The target is a YCII-related domain-containing protein from Mucilaginibacter.

Target sequence: MIHASAYKDPHHVMLFFEEITNAANHQQCLTDRVGYYEELKSNGKVVISGNFWNQDKNFVIVSVSNDDELLHIIENDPAIKQNVLELVKAMPF

Starting nanobody, numbered sequentially along the chain: QLQLVESGGGLVQAGGSMRLSCAASRNIAFFLVGWHRQAPGKQRELVAKILLKTTKYADSVKGRFTISRDNTKNTVYLQMNSLKVEDTAVYYCAATSVFDDALYWGQGTQVTVSS

Co-folded model of the target and the binder:
């Protein structure tokens, strides 16, 4: 169970995202997002990312040490910055 | 637990502007915060919501209202411009945690737009 201020060791958090509207006109943003998470993966901050069955829903699993690191990763996601996707759920495991 | 307190409501002439504030009792960075409104005899409706940098608006307020937040003050704002008489309502702040879906409501603040 993760608290806002209680992280001691790195934790995995599954982040669930959905498209805000029909995002067909945001293809460059989604392409940039792929690169964003691949860089984080190479630095050990992203474990895996993928799409759910219907491609307007996707997930990212991150490895973070505290809420500030989690916030930083999400805030700099190109799709969050450009209002293309919204975070709908965070699930520590 | 999370407490939410709305402020900034009152009387304003049509065409005017007003800013509502929703002060939270603790950090709300991972809360989906929304403004809802309920006019007399009508159902409560979502006006705008924000989580992190992601925002969404009801069609009836797009281009006129802006939702924003200041995490250092644990406060979410609703800037209302070009107000119309039909914007008259009690405005409620609501927050939902992305971690456990717990839902919290404020007590509401009255906004009255006169012609």

All structures and binding outcomes here were predicted by computation, not measured.

## Round 1: Thr55 to Ile

Swapping Thr55 to Ile in the binder's CDR2 loop left predicted affinity about level with the starting design, which remained the reference. Thr55 had made a backbone hydrogen bond to the target's Asn83, whereas Ile only grazed that residue. This bond alone therefore seemed dispensable.

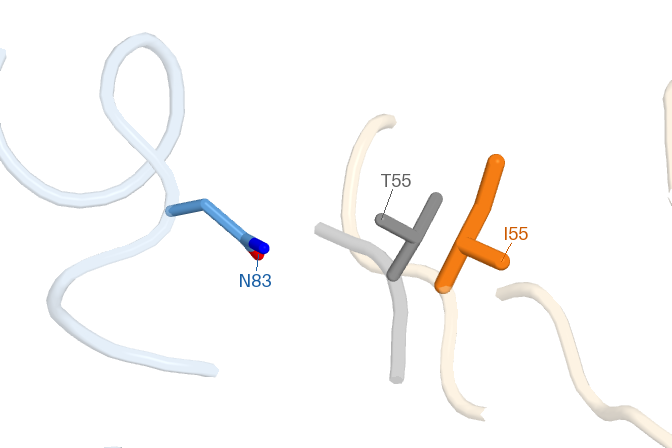
Thr55 to Ile beside target Asn83, with the old side chain in gray, the new one in orange and the target in blue. In every panel, a dashed line is a polar contact in that particular model; some don't hold up in repeat predictions, and the text doesn't count them.

## Round 2: Phe99 to Pro

Changing Phe99 to Pro in CDR3 was predicted to impair binding severely. The aromatic ring had rested against target Ala90 and Pro92, and the variant could not be placed reliably on the target. Proline removes that broad nonpolar surface and constrains the backbone, either of which could have been responsible.

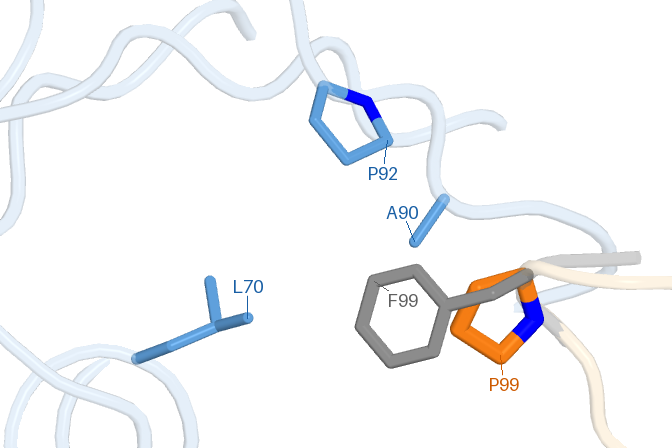
Phe99 to Pro, laid onto the reference pose, with target Leu70, Ala90 and Pro92.

## Round 3: Leu51 to Val

With Leu51 to Val in CDR2, predicted affinity rose, and the variant became the reference. Leu had packed against target Leu87, while Val only brushed Glu86 and Leu87. Nearby, binder Lys53 gained contact with target Glu75. The benefit may have come from how the loop settled, since position 51 itself now made less contact.

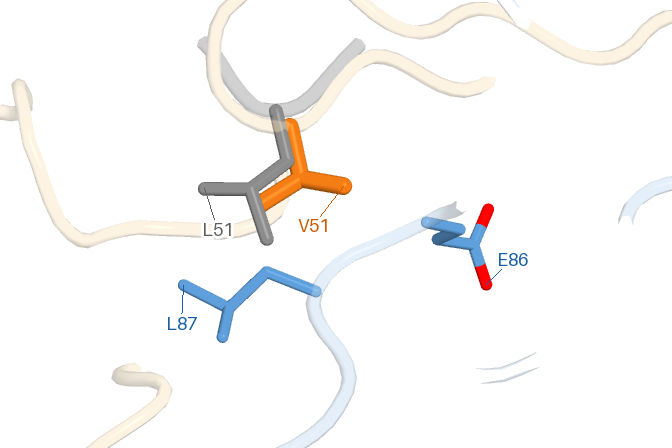
Leu51 to Val next to target Glu86 and Leu87.

## Round 4: Asp100 to Thr

The CDR3 swap Asp100 to Thr came out ahead in the prediction and was carried forward with Val51. Neither side chain made much contact: Asp skimmed target Ile2, and Thr skimmed Lys89. However, binder Phe99 gained a backbone hydrogen bond to Lys89, and binder Asp101 regained the salt bridge to it seen in the starting design. Removing one of two adjacent negative charges may have helped the other pair with the lysine.

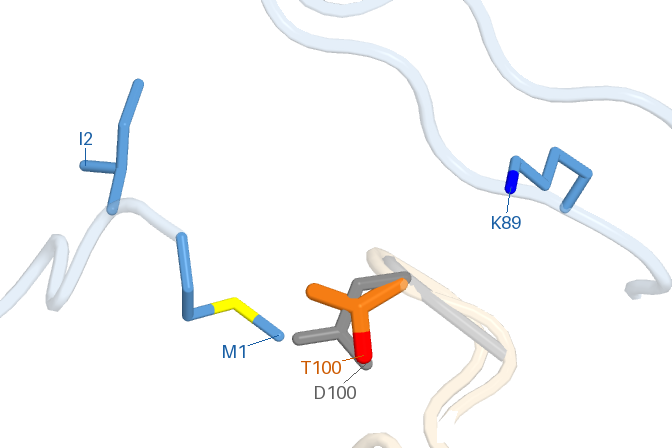
Asp100 to Thr with target Met1, Ile2 and Lys89.

## Round 5: Leu52 to Ile

Swapping Leu52 to Ile in CDR2 gave what was expected to be a stronger binder, and Ile52 joined Val51 and Thr100 in the reference. Leu had touched target Leu71, Ile74 and Leu87; Ile kept these and added Glu75 and Ile80. Binder Thr54 recovered a hydrogen bond to the backbone of target Leu85 but left Ile80, and the bond from binder Phe99 to Lys89 disappeared. Because the two side chains are isomers, shape probably mattered, with branching nearer the backbone suiting this largely nonpolar patch.

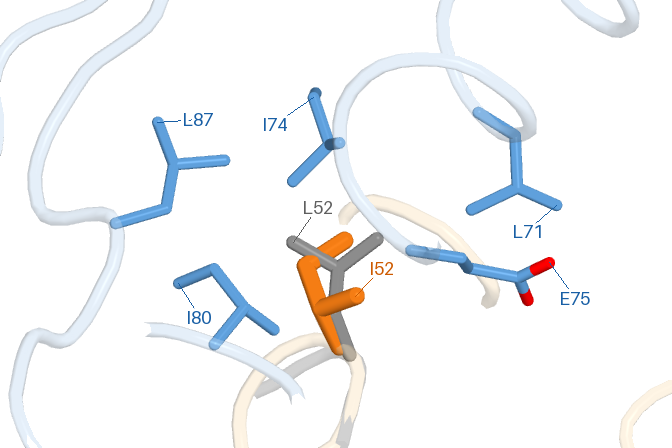
Leu52 to Ile among target Leu71, Ile74, Glu75, Ile80 and Leu87.

## Round 6: Lys53 to Ile

Lys53 to Ile, also in CDR2, made little difference in silico and was not kept. The side chain traded target Glu75 for Ile80 and Lys81. Binder Val51 and Thr54 gained packing, but Ala29 and Ile52 lost some, and Thr54 lost its hydrogen bond to target Leu85. These changes plausibly cancelled out.

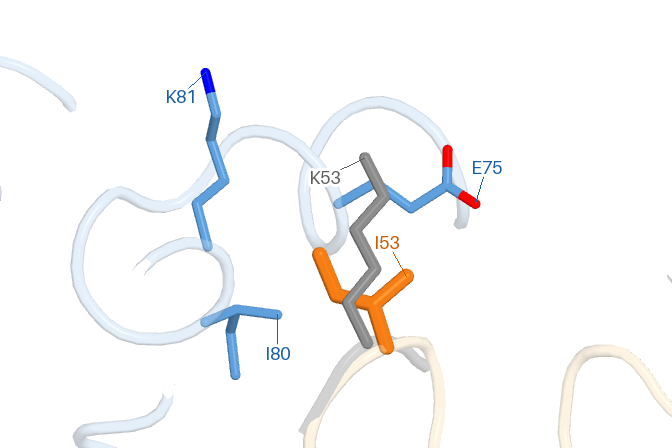
Lys53 to Ile near target Glu75, Ile80 and Lys81.

## Round 7: Val51 to Met

Predicted affinity held steady after Val51 to Met, so Val stayed. The longer side chain lay against target Glu86 and Leu87, and CDR3 gained contacts with target Val88 and Lys89. In exchange, binder Ile52 lost Ile80 and Leu87, and binder Ala29 lost Leu71. Since Met matched Val, small size alone was unlikely to explain Val's earlier advantage over Leu.

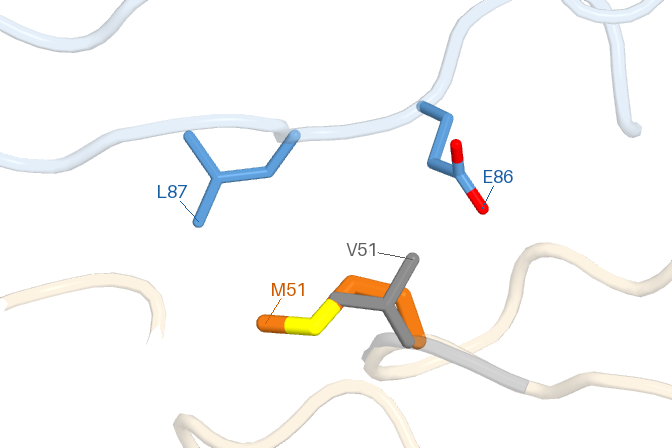
Val51 to Met beside target Glu86 and Leu87.

## Round 8: Ile52 to Tyr

The Ile52 to Tyr variant fell far behind the reference in the prediction. Tyr retained target Leu71, Ile74 and Leu87 but not Glu75 or Ile80, and binder Val98 came away from Leu87. The patch apparently accommodated a compact aliphatic group better than a long aromatic one with a polar tip.

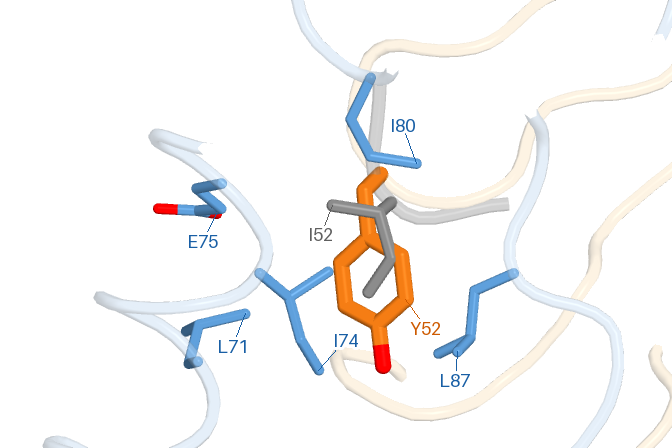
Ile52 to Tyr among target Leu71, Ile74, Glu75, Ile80 and Leu87.

## Round 9: Asn27 to Tyr

In CDR1, Asn27 to Tyr was predicted neither to improve nor to impair binding, and the reference stood. Asn had no consistent partner, and Tyr reached target His3, Asp68 and Leu71 only lightly. Such glancing contact probably buried too little surface to matter.

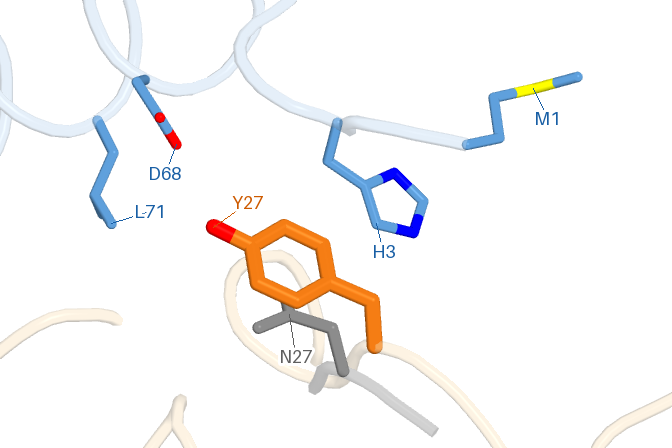
Asn27 to Tyr with target Met1, His3, Asp68 and Leu71.

## Round 10: Thr55 to His

Thr55 to His performed on a par with the reference in silico and was set aside. His preserved the backbone hydrogen bond to target Asn83 and also packed against it, while binder Thr54 added packing with target Leu85. Extra contact here brought no evident benefit.

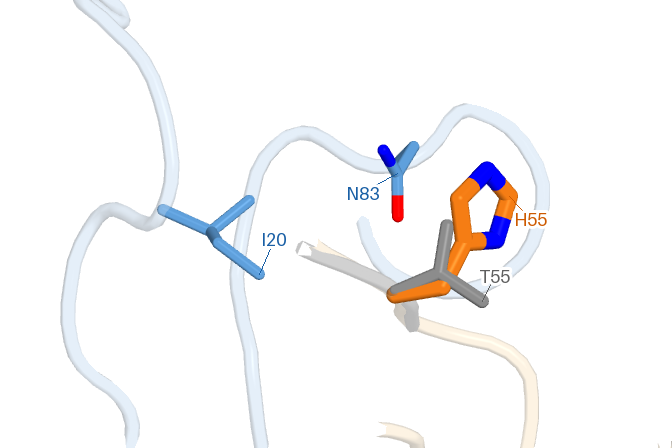
Thr55 to His near target Ile20 and Asn83.

## Round 11: Val98 to Tyr

Predicted affinity fell sharply with Val98 to Tyr in CDR3. Tyr kept Val's contact with target Leu87 and its backbone-to-backbone hydrogen bond with Ala90, and added Val88 and Lys89. In CDR2, Val51 gained target Glu86, but Thr55 lost its bond to Asn83. The bulky ring may have shifted the binder, although these contacts did not explain so large a drop.

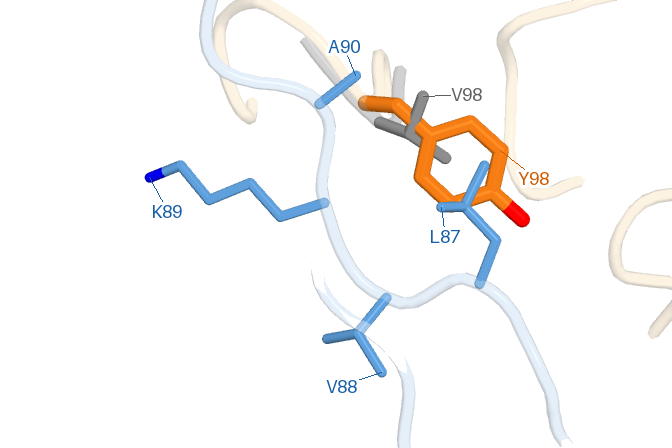
Val98 to Tyr alongside target Leu87, Val88, Lys89 and Ala90.

## Round 12: Thr55 to Asn

The Thr55 to Asn variant was expected to be a much weaker binder. Asn made no stable target contact, so the bond to Asn83 vanished, as did that from binder Thr54 to target Leu85. Each bond had been lost without penalty before, in rounds 1 and 6. Losing both together may have loosened this stretch of CDR2.

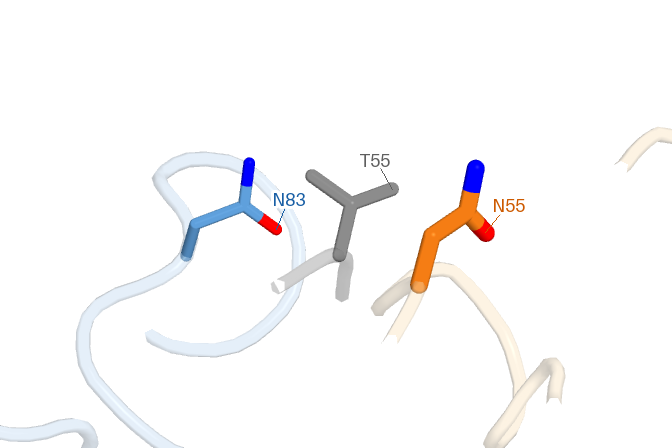
Thr55 to Asn beside target Asn83.

## Round 13: Val51 to Pro

Val51 to Pro underperformed by a wide margin in silico, and no dependable bound arrangement emerged. Val had only brushed target Glu86 and Leu87, so lost packing was an unlikely cause. Unlike Leu, Val or Met, proline lacks a backbone amide hydrogen and restricts rotation, which may have distorted CDR2.

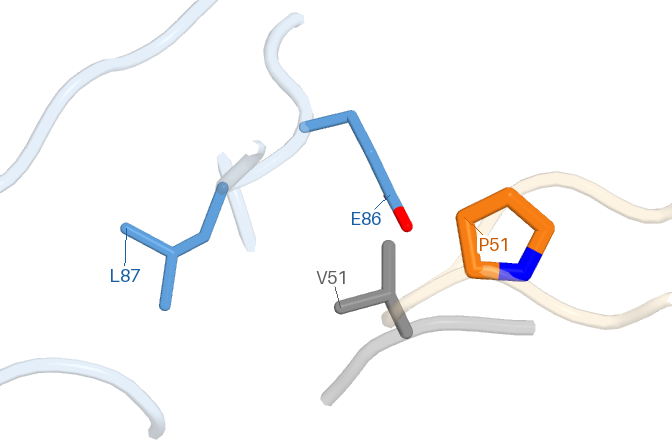
Val51 to Pro with target Glu86 and Leu87.

## Round 14: Thr54 to Ile

Changing Thr54 to Ile in CDR2 was predicted to weaken binding greatly. Ile still touched target Ile20 and Glu86 and added Ile80 and Asn83, but the hydrogen bond to the Leu85 backbone was gone. Binder Thr55 lost its bond too, and Ile52 and Val98 each lost some packing. As in round 12, both bonds failed together, suggesting that the small hydroxyl-bearing side chain helped seat the loop.

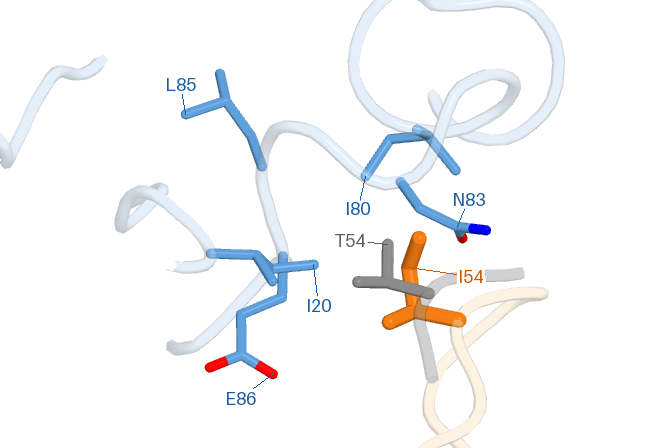
Thr54 to Ile among target Ile20, Ile80, Asn83, Leu85 and Glu86.

## Round 15: Leu32 to Glu

Leu32 to Glu in CDR1 came out behind in the prediction. Neither residue had a steady target partner, but binder Ala29 lost target Leu71, while binder Phe99 gained a backbone hydrogen bond to Lys89. The effect was presumably indirect, perhaps because a charge in place of a nonpolar group disturbed the binder's own loop packing.

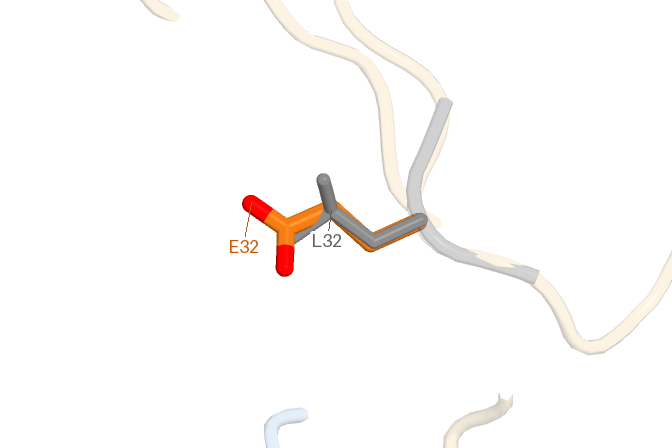
Leu32 to Glu, with no target residue near enough to draw.

## Round 16: Asp101 to Arg

With Asp101 to Arg in CDR3, predicted affinity dropped steeply. Asp had formed a salt bridge with target Lys89, and the variant had no convincing placement on the target. Reversing the charge probably turned an attraction into a repulsion, though Arg's bulk could also have contributed.

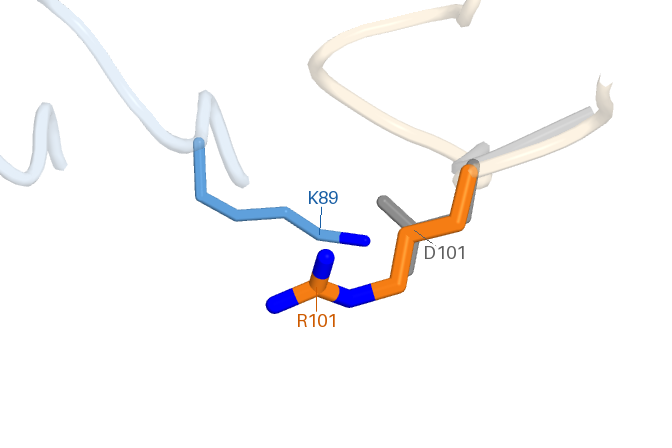
Asp101 to Arg, laid onto the reference pose, beside target Lys89.

## What the predictions favor

The best design was the reference from round 5, combining Leu51 to Val, Leu52 to Ile and Asp100 to Thr. It was expected to be a far stronger binder than the starting nanobody, and its interface was modelled with confidence.

Final sequence: QLQLVESGGGLVQAGGSMRLSCAASRNIAFFLVGWHRQAPGKQRELVAKIVIKTTKYADSVKGRFTISRDNTKNTVYLQMNSLKVEDTAVYYCAATSVFTDALYWGQGTQVTVSS

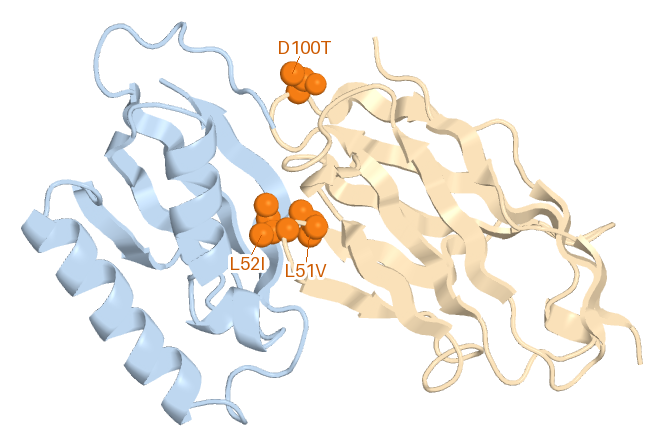
The final complex, with the target in pale blue, the binder in pale orange and the side chains that differ from the start as orange spheres.

The predictions favor a nonpolar center with closely fitted shapes. Binder position 52 prefers Ile against target Leu71, Ile74, Ile80 and Leu87. A compact Val98 suits target Leu87 while bonding to the Ala90 backbone, and Phe99 covers target Leu70, Ala90 and Pro92. Binder Ala29 and Phe30 also lie against the helix around target Leu71, although neither was varied.

Around that center, the favored binder keeps Thr54 for the target's Leu85 backbone, Thr or His at 55 beside target Asn83, and an acidic residue at 101 for target Lys89, with neutral Thr at 100. Binder Lys49, also never varied, pairs with target Glu86. Position 51 accepts Val or Met.

The predictions argue against proline at 51 or 99, tyrosine at 52 or 98, Ile at 54, Asn at 55, Glu at 32 and Arg at 101. They favor preserving fit, hydrogen bonds and charge pairing over simply adding contact.